Student: The binder covers a surface of hydrophobic helical residues and arginine-bearing strands on its target, the N-terminal of MaoC-like dehydratase domain-containing protein from Bacillaceae.

The target sequence is: MKSDRVTVTLTEEMVVNYEKIFGKQKSLPPSFPMLFYQFIPLPWEYGGAPIHRKQLCFCQKKLVIGETYRCEVTLDRKVKRGKNSFYTQSLIGYDYMGEECFRCVSELAIRLP

The starting minibinder is: SKKLTKKDLEIILDFIANPDEYTPEEVVKSLKVDNPKIQKKVLRYLKEVKKLPHKKVKKKGKKYKLFLAENGELEVYTPEQVLASLKWIYVMLN

Tutor: All structures and effects here come from computation, not experiment.

Student: What does E70Y do? Binder Glu70, in a loop, forms salt bridges with target Arg77 and Arg81 and touches Val79 and Phe86.

Tutor: Predicted affinity falls sharply, and no reliable bound arrangement emerges. Neutral tyrosine probably cannot replace a negative charge between two arginines.

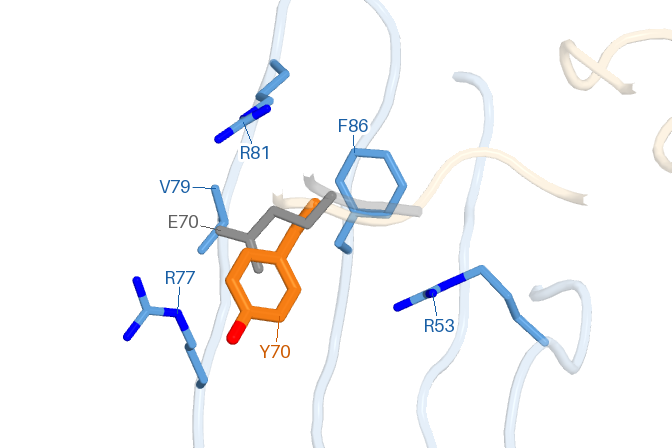
E70Y near target Arg77, Arg81 and Phe86, with the old side chain gray, the new one orange and target residues blue. Only one of the repeated predictions is pictured each time, with dashes for its possible hydrogen bonds; the text goes by what most predictions agree on, which may be fewer bonds.

Student: And W88F? In binder helix 4, Trp88 rests against target Met34, Tyr37, Pro50, His52 and Leu108.

Tutor: This mutation is predicted to weaken binding. Phenylalanine misses target Tyr37 and Pro50, suggesting that the smaller ring underfills the pocket.

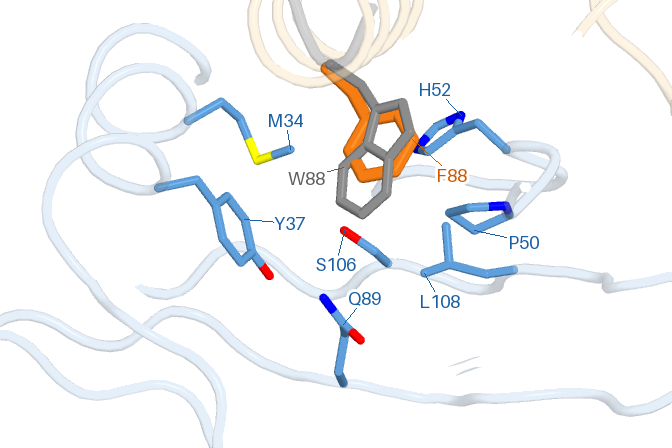
W88F among target Met34, Tyr37, Pro50, His52 and Leu108.

Student: What about Y45W+K51Q+L86D? Binder Tyr45 and Lys51, in helix 3, touch target Ile51 and Arg111 respectively, while Leu86 in helix 4 grazes target Phe22.

Tutor: The candidate is predicted to diminish binding greatly and cannot be placed with confidence. Crowding by tryptophan or a charge near a hydrophobic patch could be responsible, but neither is isolated.

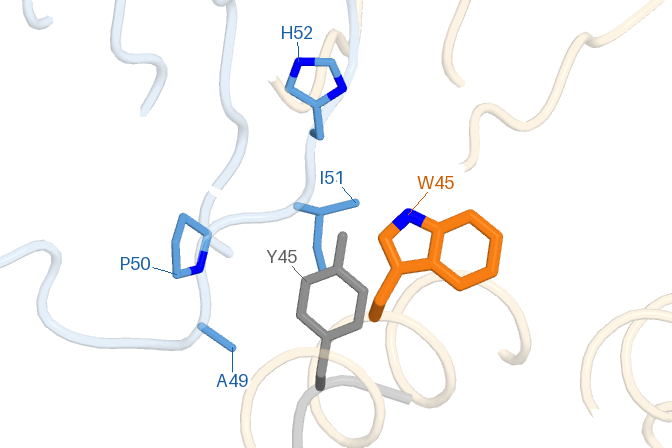
Y45W laid onto the earlier design's pose, near target Ile51 and His52.

Student: How does K87M fare? Binder Lys87, in helix 4, hydrogen-bonds to target Tyr18 and Ser31 and lies against Phe22 and Leu35.

Tutor: Predicted affinity rises, making this the current lead. Methionine gives up the hydrogen bonds but keeps those neighbours and adds target Phe32 and Met34. This largely nonpolar pocket probably prefers not to bury a charge.

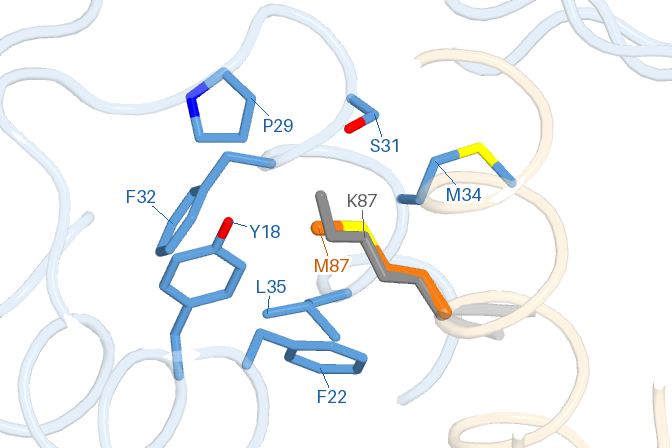
K87M among target Tyr18, Phe22, Phe32, Met34 and Leu35.

Student: And K6R, where Lys6 in binder helix 1 only brushes target Ile21 and Phe22?

Tutor: Predicted affinity holds about level, so the current lead stays. Arginine contacts target Ile21 and hydrogen-bonds to the Phe22 backbone, but binder Phe67 loses contact with target His52 and Arg53, perhaps offsetting that gain.

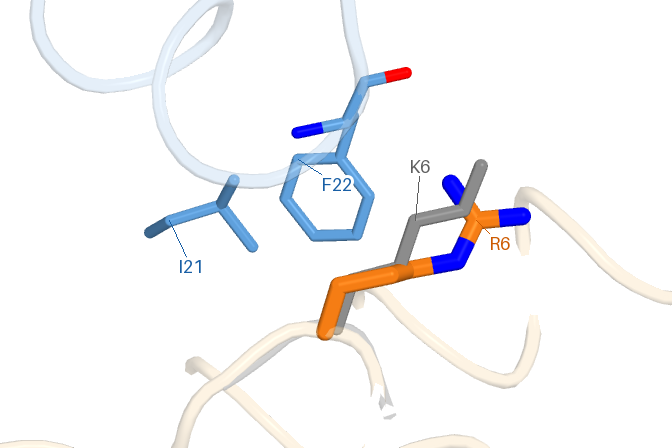
K6R beside target Ile21 and Phe22.

Student: What does E48D do? Glu48, in binder helix 3, leans on target Ala49.

Tutor: It is predicted to strengthen binding and joins K87M in the current lead. Aspartate keeps the contact and adds a hydrogen bond to the target's Ala49 backbone, plausibly because the shorter side chain positions its carboxylate better. Elsewhere, binder Glu75 regains a salt bridge with target Arg53.

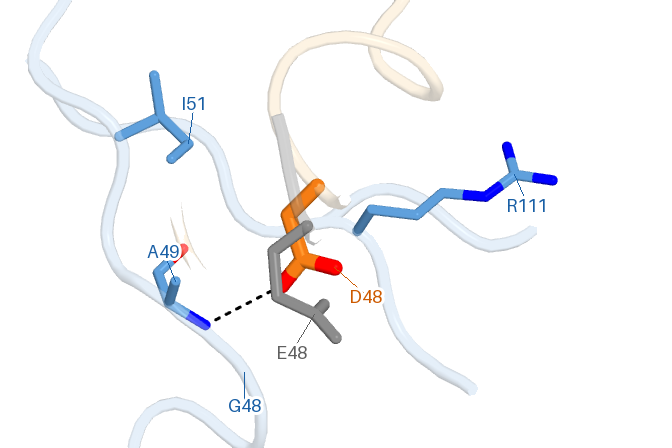
E48D near target Gly48, Ala49 and Ile51.

Student: What about K6R+F67M+M87I? Binder Lys6 touches target Ile21, and Phe67 in binder strand 2 touches target Ile51. Binder Met87 fills the pocket around target Phe22 and Leu35.

Tutor: Together they are predicted to boost binding, and all three carry forward. Binder Arg6 bonds to the target's Phe22 backbone, binder Met67 reaches target Arg53 as well as Ile51, and binder Ile87 stays in the pocket while losing target Tyr18 and Phe32. K6R alone makes little difference on the earlier lead, so the other mutations may matter, but neither can be credited separately.

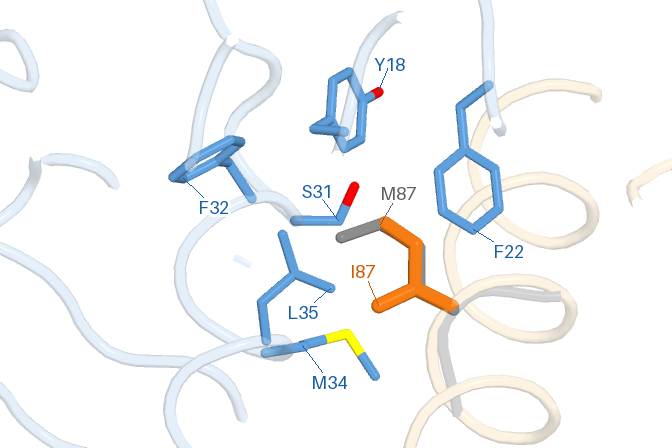
M87I among target Phe22, Ser31, Met34 and Leu35.

Student: And L9P? Leu9, in binder helix 1, sits against target Phe22.

Tutor: Predicted affinity falls steeply, with no dependable placement of the binder. Proline lacks a backbone amide hydrogen and likely disrupts the helix, besides removing leucine's hydrophobic contact.

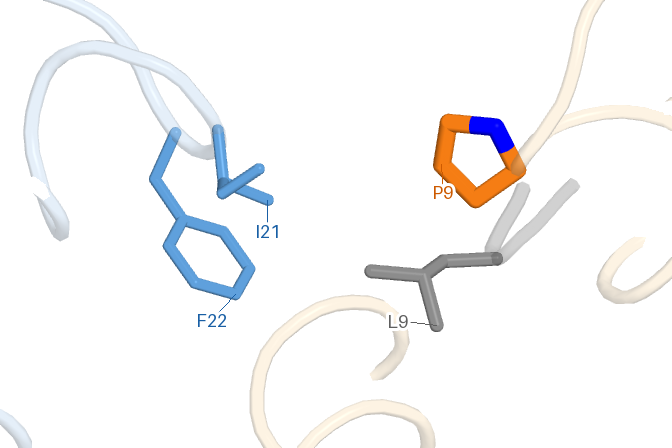
L9P laid onto the earlier design's pose, beside target Ile21 and Phe22.

Student: How about M92Q? Met92, in binder helix 4, touches target Tyr37.

Tutor: Predicted binding is essentially unchanged, and the mutation is not kept. Glutamine leaves target Tyr37 and just skims Pro50, so the original contact seems to contribute little.

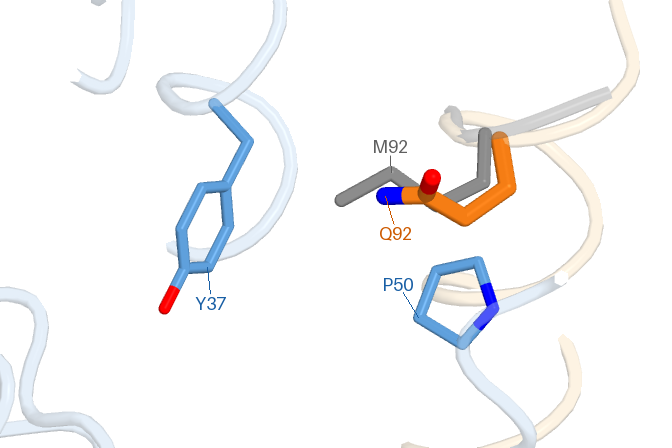
M92Q near target Tyr37 and Pro50.

Student: What happens with L66I? Leu66, in binder strand 2, has no consistent contact with the target.

Tutor: Predicted affinity hardly moves, and the current lead stands. Isoleucine makes no lasting contact either, and the binder's fold presumably tolerates so similar a residue.

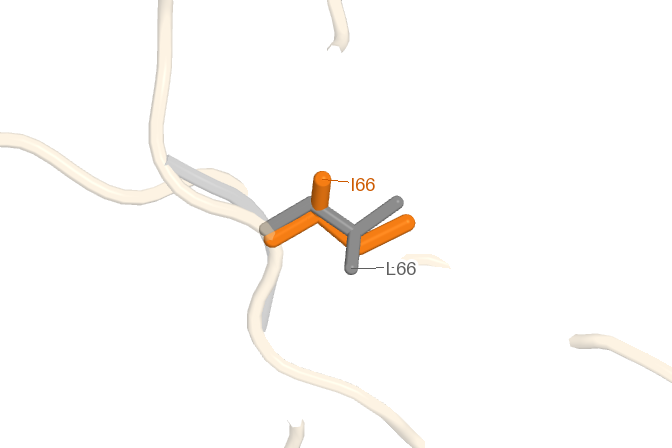
L66I, with no target residue close enough to be drawn.

Student: And Y45E+L52F+W88F? Binder Tyr45 touches target Ala49 and Ile51 and bonds to the His52 backbone. Binder loop residue Leu52 meets target Ile51, Ala109 and Arg111, and binder Trp88 now also bonds to the target's Pro50 backbone.

Tutor: This candidate is predicted to weaken binding severely. Binder Glu45 retains only target Ala49, and binder Phe88 loses target Tyr37 and Pro50, although binder Phe52 adds target Asn84 and Ile110. W88F probably contributes, given its result alone, and losing the tyrosine may compound it.

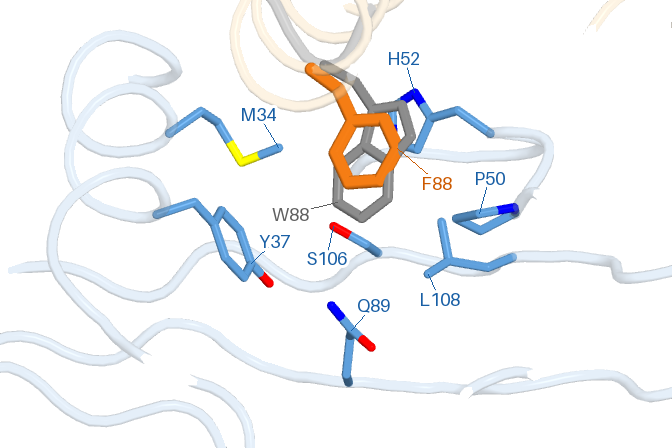
W88F among target Met34, Tyr37, Pro50 and His52.

Student: What of R6L+E70D+W88F? Binder Arg6 contacts target Ile21 and Phe22, binder Glu70 bridges target Arg77 and Arg81, and binder Trp88 occupies its pocket.

Tutor: Predicted affinity falls. Binder Leu6 touches only target Phe22, and binder Asp70 keeps target Phe86 but neither salt bridge. Binder Phe88 loses target Tyr37 and the hydrogen bond to Pro50. Aspartate may be too short to reach the arginines, though the effects cannot be separated.

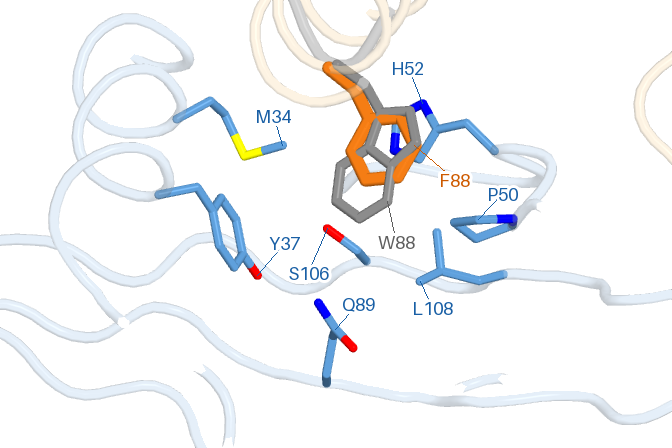
W88F near target Tyr37, Pro50, His52 and Leu108.

Student: And Q81R? Gln81, in binder helix 4, lies against target Gln55 and bonds to its backbone.

Tutor: Binding is predicted to stay much the same, so the current lead remains. The new arginine bonds instead to target His52 and the Arg53 backbone, apparently an even trade.

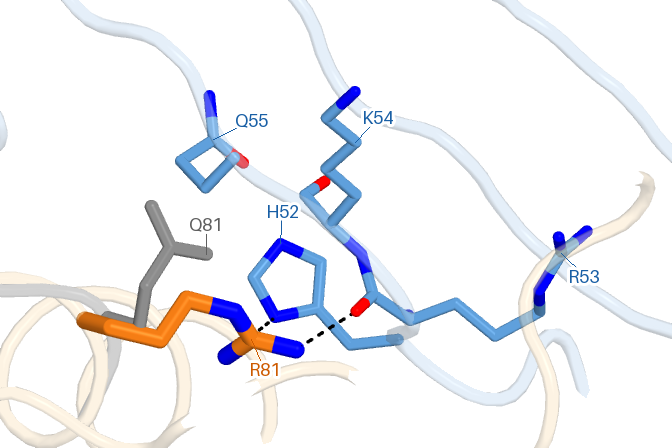
Q81R beside target His52, Arg53 and Gln55.

Student: How does R6V+D48T+P53A do? Binder Arg6 and Asp48 bond to the backbones of target Phe22 and Ala49 respectively, while binder loop residue Pro53 grazes target Asn84.

Tutor: It is predicted to diminish binding substantially. Both hydrogen bonds disappear: binder Val6 touches target Ile21, binder Thr48 shifts to target Ile51, and binder Ala53 has no stable partner. Binder Lys51 also loses its backbone bond to target Arg111. Removing aspartate and a rigid proline may loosen this stretch.

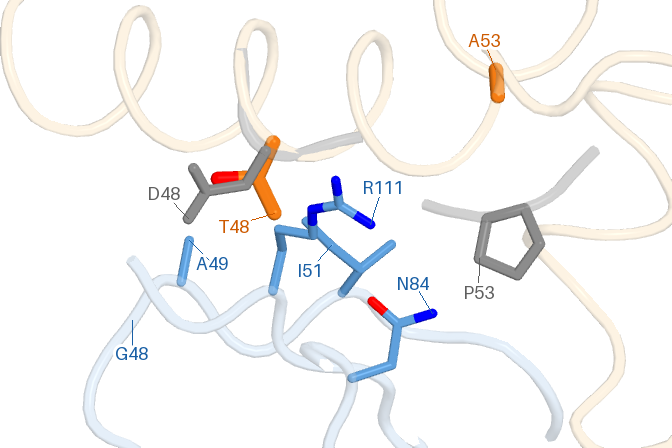
D48T+P53A near target Ala49, Ile51, Asn84 and Arg111.

Student: What about D48R+P53L+E70D? The old binder residues meet target Ala49, Asn84 (faintly), and the Arg77 and Arg81 pair, respectively.

Tutor: Predicted affinity falls a long way. Binder Arg48 touches target Ala49 without the hydrogen bond, binder Leu53 and Asp70 make no persistent contacts, and binder Lys51 leaves target Arg111. The lost polar links are a likely cause, though no single mutation can be blamed.

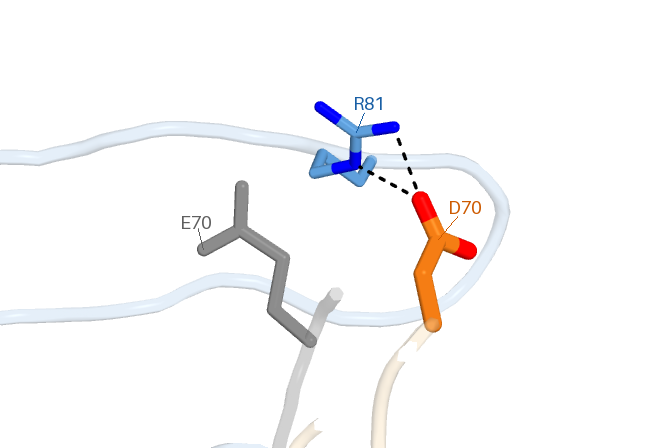
E70D near target Arg81, with the old binder laid onto the new pose.

Student: And R6Y? Binder Arg6 rests on target Ile21 and bonds to the Phe22 backbone.

Tutor: There is little change in predicted affinity, and the mutation is not adopted. Tyrosine lies against both residues without the hydrogen bond, which suggests that bond is dispensable.

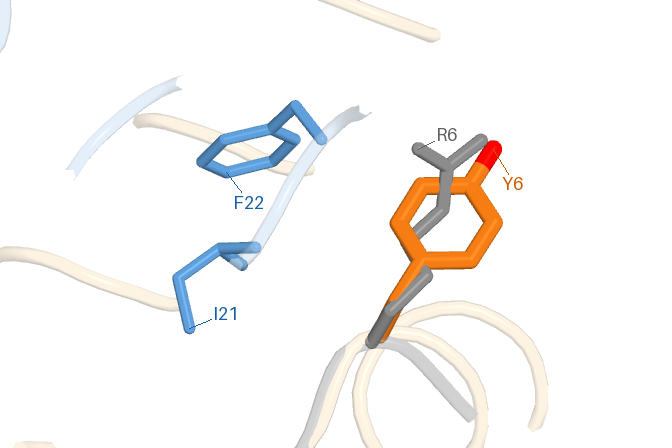
R6Y beside target Ile21 and Phe22.

Student: Which design is best overall?

Tutor: The one carrying K6R+E48D+F67M+K87I relative to the start. Its predicted affinity is far higher, and its interface is modelled with confidence.

Its sequence is: SKKLTRKDLEIILDFIANPDEYTPEEVVKSLKVDNPKIQKKVLRYLKDVKKLPHKKVKKKGKKYKLMLAENGELEVYTPEQVLASLIWIYVMLN

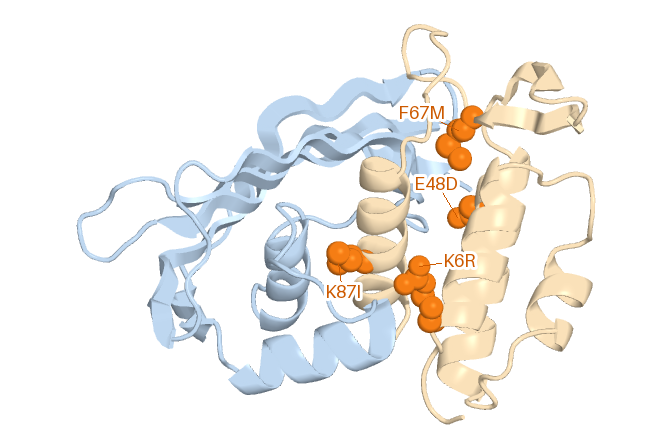
The whole final complex, with the target pale blue, the binder pale orange and side chains that differ from the start as orange spheres.

Student: So what does this target want from a binder?

Tutor: The predictions favor a hydrophobic face on binder helix 4: tryptophan at 88, reaching target Tyr37 and Pro50, and a nonpolar residue such as methionine or isoleucine at 87. Around it, they favor polar side chains of a particular length, with glutamate at binder position 70 for target Arg77 and Arg81, and aspartate at binder position 48 for the target's Ala49 backbone. Binder Tyr45 and Met67 cover target Ile51, although their support comes only from combined mutations.

Binder positions 6, 66, 81 and 92 tolerate the single substitutions tried. The predictions argue against proline at binder position 9, a smaller ring at 88, lysine at 87, and replacements at 70 that give up its salt bridges.